# Substitutions in a minibinder against a Streptomyces DUF2283 protein

The target is a DUF2283 domain-containing protein from Streptomyces.

Target sequence: MSMIKPIEVDWQQETGRLHIRYEHPDGRHTRTPAHRESVPARAVLDLDEDGRLLDADIKGLTPTVVRRLAPYSCSSVTENSGPGISLDADAAWLWLHLRKGPRDRQLRGDAHVLLDFRDGLLAEVTLTLHEARGRTAEMSG

Starting binder sequence: NKEEKIKKLVKEFKKYYGKLEGKGIVIELEDILSEIKKYAKLNYEFESEEEQKDIALEAFKLYILSQ

All structures here are computed rather than measured, so every effect on binding is a prediction.

## V10L+Y44F

The starting binder is the first template, the design to be mutated. Neither its Val10 in helix 1 nor its loop residue Tyr44 steadily touches the target. Assessed for binding, this mutant is predicted to hold far more strongly, and it becomes the template.

Leu10 makes no steady contact, and Phe44 only grazes target Glu79. Target Arg108 switches its salt bridge from binder Asp31 to Glu28, while binder Glu45 settles near the like-charged Glu79. Better packing within the binder may contribute, but neither substitution can be credited alone.

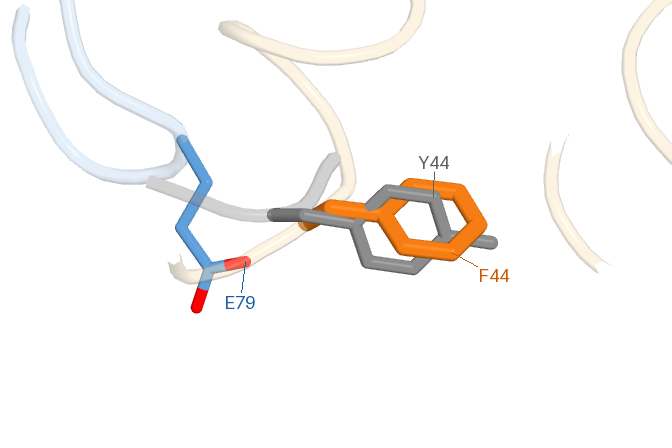
Y44F beside target Glu79, with the old side chain gray, the new one orange and the target blue. Dashes in these pictures mark polar contacts in a single prediction; the text goes by what most predictions agree on, which may be fewer bonds.

## N43S

Binder Asn43, at the end of helix 2, only brushes target Glu79. Relative to the template, N43S is predicted to bind far worse. No reliable pose emerges, and so faint a contact does not explain the loss.

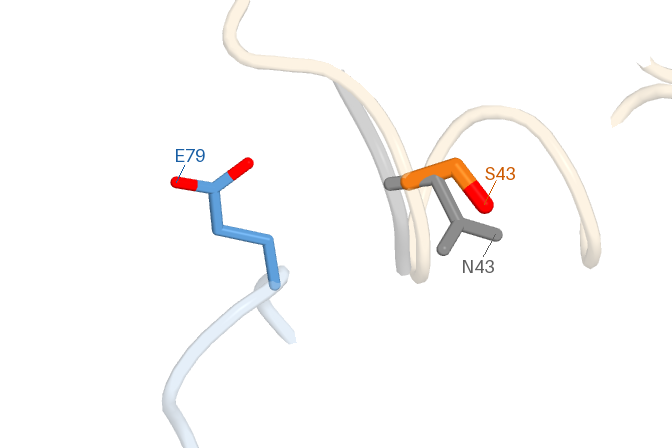
N43S laid onto the template's pose, near target Glu79.

## E28P+K37I

Binder loop residue Glu28 forms a salt bridge with target Arg108, while Lys37 in helix 2 pairs with target Asp88 and rests on Trp93. Together, the substitutions greatly hurt predicted binding. The mutant cannot be placed with confidence, perhaps because both charge pairs are removed and proline restricts the loop.

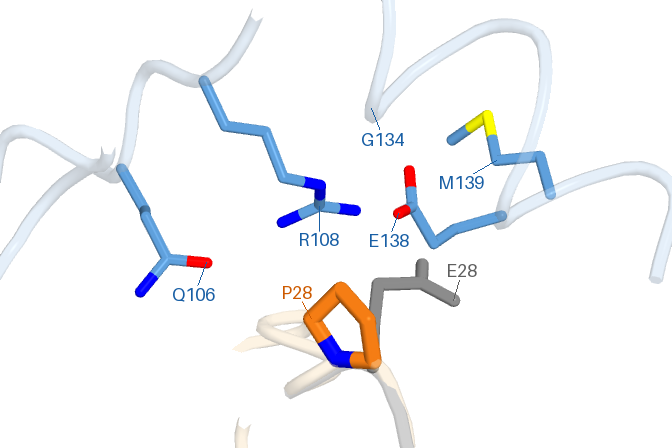
E28P on the template's pose, with target residues including Gln106 and Arg108.

## D31K

Asp31 in binder helix 2 forms salt bridges with target Arg42 and Lys59. With D31K engineered in, the target is expected to find the binder a far looser partner. The model settles on no dependable pose, probably because lysine brings a positive charge up against these basic residues.

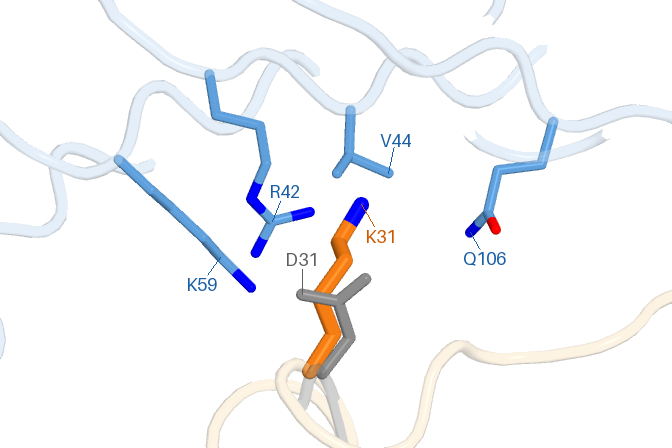
D31K on the template's pose, among target Arg42, Val44, Lys59 and Gln106.

## K23S+K41L

Lys23 in binder helix 1 hydrogen-bonds to the backbone of target Arg103. Lys41 in helix 2 lies against target Ser75, Val77 and Trp95, with a hydrogen bond to Ser86 and a backbone one to Glu79. Against the target, the mutant is computed to perform far worse than the template.

Ser23 has no steady contact, Leu41 meets target Cys74 and Trp95, and the pose shifts, with target Arg108 trading binder Glu28 for Asp31. The lysines' reach and polar tips may help keep the binder in register.

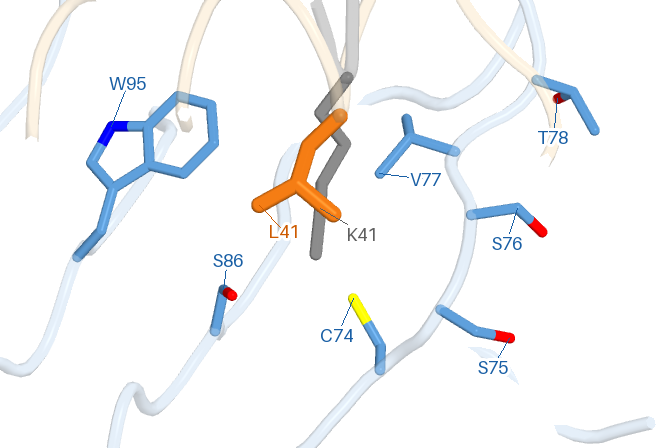
K41L with target residues including Cys74, Val77, Ser86 and Trp95.

## Q52H

Gln52 in binder helix 3 has no lasting target contact. Carrying Q52H, the binder is predicted to attach more firmly, and this mutant becomes the template. His52 has no steady contact either, and binder Lys41 loses its hydrogen bond to target Ser86. The contacts do not explain the gain.

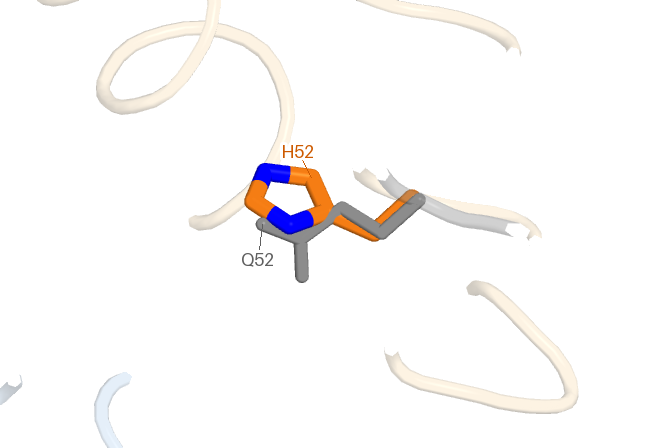
Q52H, with no target residue close enough to draw.

## S34N+K53Y

Ser34 in binder helix 2 hydrogen-bonds to target Lys59 and sits against Trp93, while Lys53 in helix 3 skims target Asp88. When binding is modelled, the mutant holds far less strongly than the template. Its placement is uncertain. Asparagine may fit poorly beside Trp93, though K53Y could also be responsible.

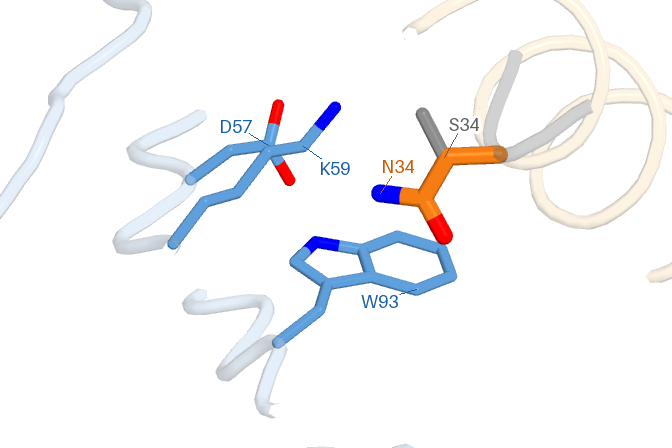
S34N on the template's pose, near target Asp57, Lys59 and Trp93.

## L29Y+E45K

In the current template, neither Leu29 in helix 2 nor loop residue Glu45 keeps a steady target contact. Relative to it, L29Y+E45K is predicted to bind better, and both substitutions are carried forward.

Tyr29 gains no steady contact, but Lys45 lies against target Glu79. A positive side chain plausibly suits this acidic neighbour better than glutamate does, although no salt bridge appears and Tyr29 may contribute indirectly.

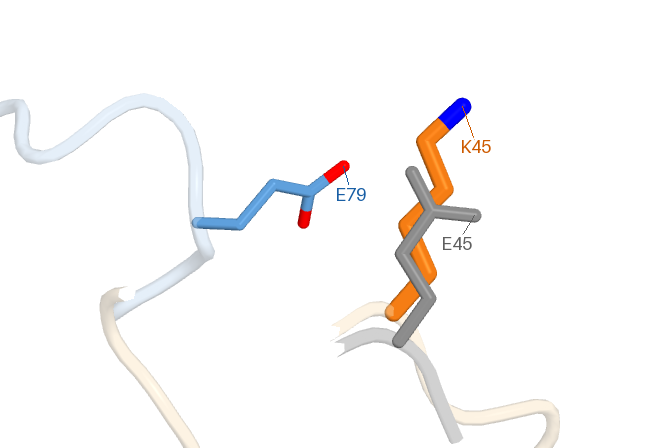
E45K beside target Glu79.

## E30Y+K38L

In binder helix 2, Glu30 pairs with target Arg42. Binder Lys38 forms salt bridges with target Asp46, Asp55 and Asp57 and leans on Trp93 and Trp95, near the like-charged Arg103. This pair of substitutions badly hurts predicted binding. No convincing complex results. Leucine likely leaves the aspartate cluster without its countercharge, and tyrosine cannot replace the salt bridge to Arg42.

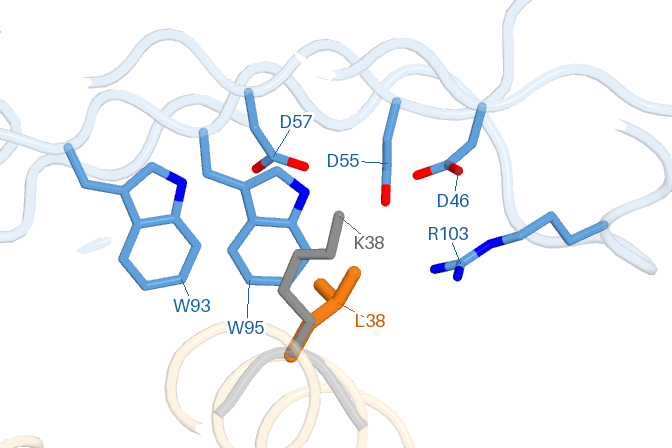
K38L on the template's pose, among target Asp46, Asp55, Asp57, Trp93, Trp95 and Arg103.

## D31N+E49W

Binder Asp31 pairs with target Arg42 and Lys59, and Glu49 in helix 3 just reaches target Ser75. With both substitutions built in, the target is expected to find the binder a much looser partner. The pose is unresolved. The lost charge at position 31, the bulky tryptophan or their combination could be the cause.

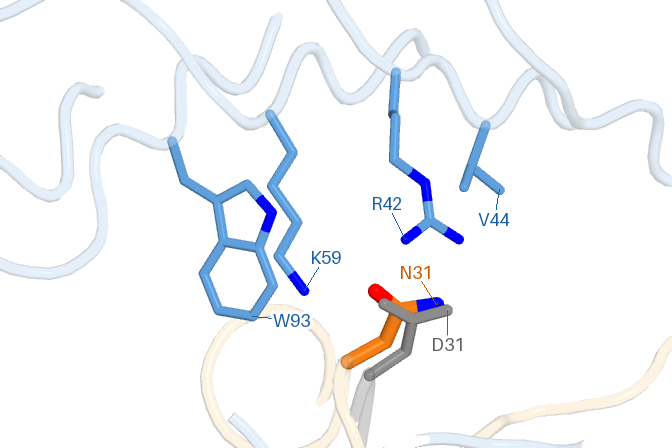
D31N near target Arg42, Val44, Lys59 and Trp93.

## Y16E+D31N

The same substitution at binder Asp31 now accompanies one at Tyr16 in helix 1, which lightly touches target Arg103. In the prediction, this mutant performs about on par with the template, which is retained.

Glu16 has no steady contact, and Asn31 hydrogen-bonds to target Lys59. Binder Val26 and Glu30 lose their links to target Arg108 and Arg42, respectively. A neutral polar residue thus seems tolerable at position 31. That casts suspicion on E49W in the previous mutant, unless Y16E compensates here.

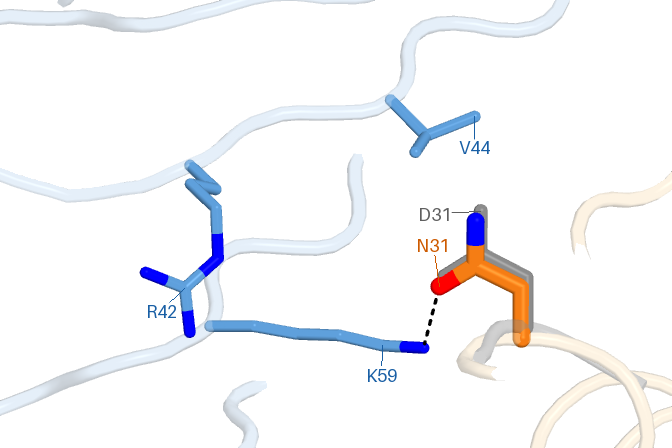
D31N with target Arg42, Val44 and Lys59.

## S34E+K41L

Binder Ser34 touches target Lys59 and Trp93, while binder Lys41 rests on target Val77 and Trp95. Carrying S34E+K41L, the binder is predicted to attach far less firmly. No trustworthy pose is found. Glutamate could in principle pair with Lys59 but may be too large here, and K41L has already featured in a weaker mutant.

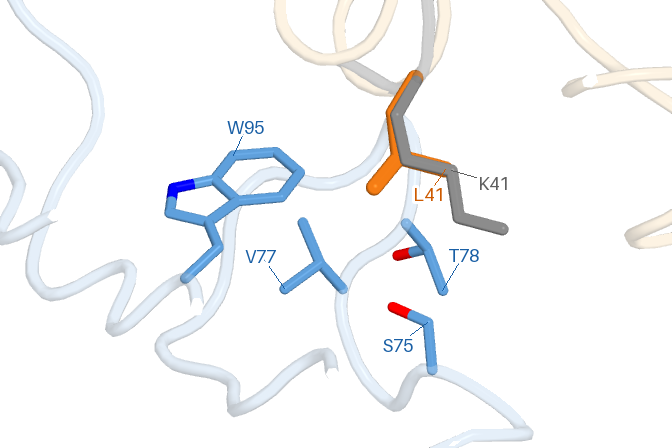
K41L on the template's pose, near target Ser75, Val77, Thr78 and Trp95.

## S34Y+K41W

The same binder positions, facing target Trp93 and Trp95, now receive aromatic rings. Assessed against the target, the mutant is predicted to bind far less strongly than the template. It adopts no clear pose, suggesting that the rings crowd the target's tryptophans instead of stacking on them.

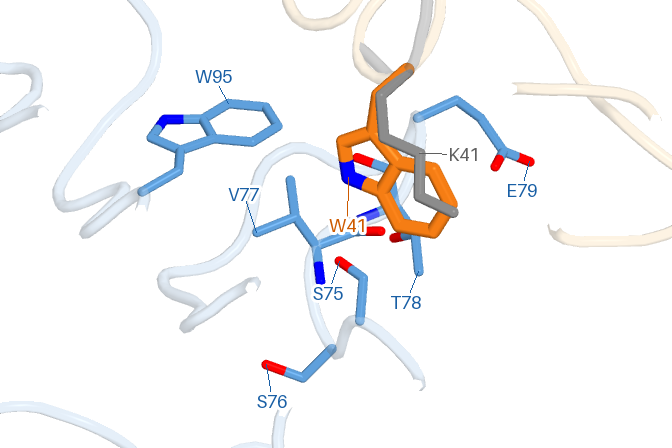
K41W on the template's pose, with target residues including Val77, Glu79 and Trp95.

## I27V+S34G

Both substitutions shorten binder side chains: loop residue Ile27 grazes target Arg103, and Ser34 meets target Lys59 and Trp93. Relative to the template, the mutant is expected to bind far worse.

Val27 has no steady contact, and Gly34 only brushes Trp93, without the Lys59 hydrogen bond. Binder Val26 loses its bond to target Arg108, and Glu30 lets go of target Arg42. These losses probably matter, and glycine may also loosen the helix.

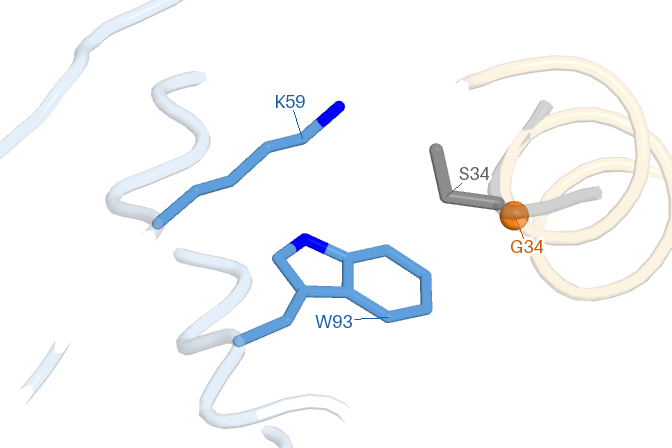
S34G beside target Lys59 and Trp93.

## I25P+S34A

Binder loop residue Ile25 nestles against target Arg103, Asp104 and Gln106, while Ser34 hydrogen-bonds to target Lys59. These substitutions sharply hurt computed binding.

Pro25 only skims target Gln106 and Arg108. Ala34 still rests on target Trp93 but lacks the hydroxyl for Lys59, and binder Lys23, Glu28 and Glu30 also lose contacts. Poorer loop packing and the missing hydrogen bond may both contribute.

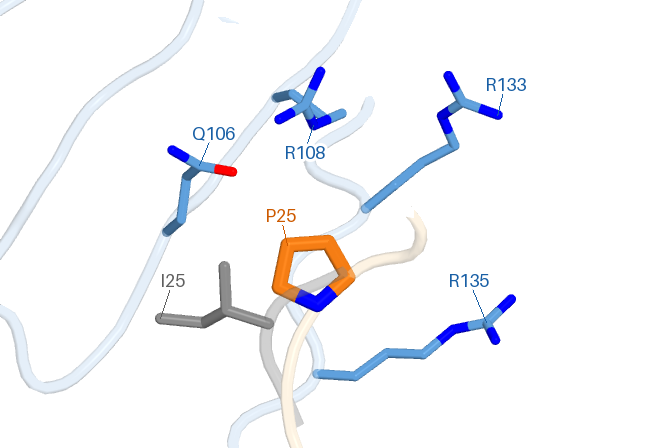
I25P with the template laid onto the mutant's pose, near target Gln106, Arg108, Arg133 and Arg135.

## L20K+S34E

Leu20 in binder helix 1 lies against target Arg103, and Ser34 sits by target Lys59 and Trp93. Given L20K+S34E, the binder is predicted to be a far looser partner. The complex has no well-defined pose. Lysine may repel Arg103, and glutamate may again overfill the serine's site.

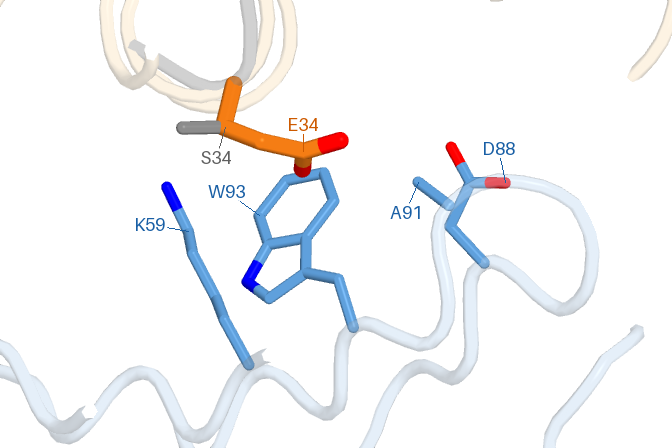
S34E on the template's pose, near target Lys59, Asp88, Ala91 and Trp93.

## What the target wants from a binder

The best design carries V10L+L29Y+Y44F+E45K+Q52H and is predicted to bind far better than the start, with a confidently modelled interface.

Final binder sequence: NKEEKIKKLLKEFKKYYGKLEGKGIVIEYEDILSEIKKYAKLNFKFESEEEHKDIALEAFKLYILSQ

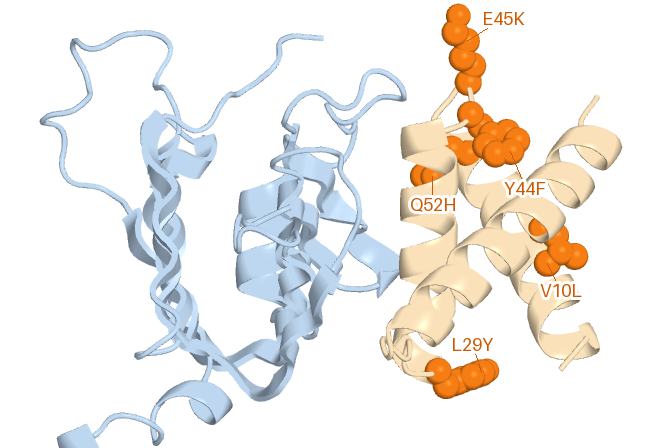
The final complex, with the target pale blue, the binder pale orange and side chains that differ from the start as orange spheres.

The predictions favor a helix 2 that matches the charges on the target's strands. Binder Lys38 faces target Asp46, Asp55 and Asp57, binder Lys37 faces Asp88, and binder Glu30 and Asp31 meet the basic patch of Arg42 and Lys59. Position 31 accepts asparagine in one pairing. Target Trp93 and Trp95 are covered by binder Ser34, Leu42 and the long side chains of Lys37, Lys38 and Lys41. A small hydroxyl-bearing residue appears best at 34 and lysine at 41, although every replacement at either comes with a second substitution.

Around this helix, the models favor binder Leu20 and Ile25 as hydrophobic partners for target Arg103, and a loop that presents the Val26 backbone and Glu28 to target Arg108. They also favor keeping binder Asn43, which hydrogen-bonds to target Lys100 in the final model.

The predictions argue against lysine at 31 and serine at 43 and, less directly, against proline at 25 or 28 and hydrophobic replacements for the helix 2 interface lysines. All the predicted gains come from positions with little or no target contact beforehand, with the central interface residues left in place.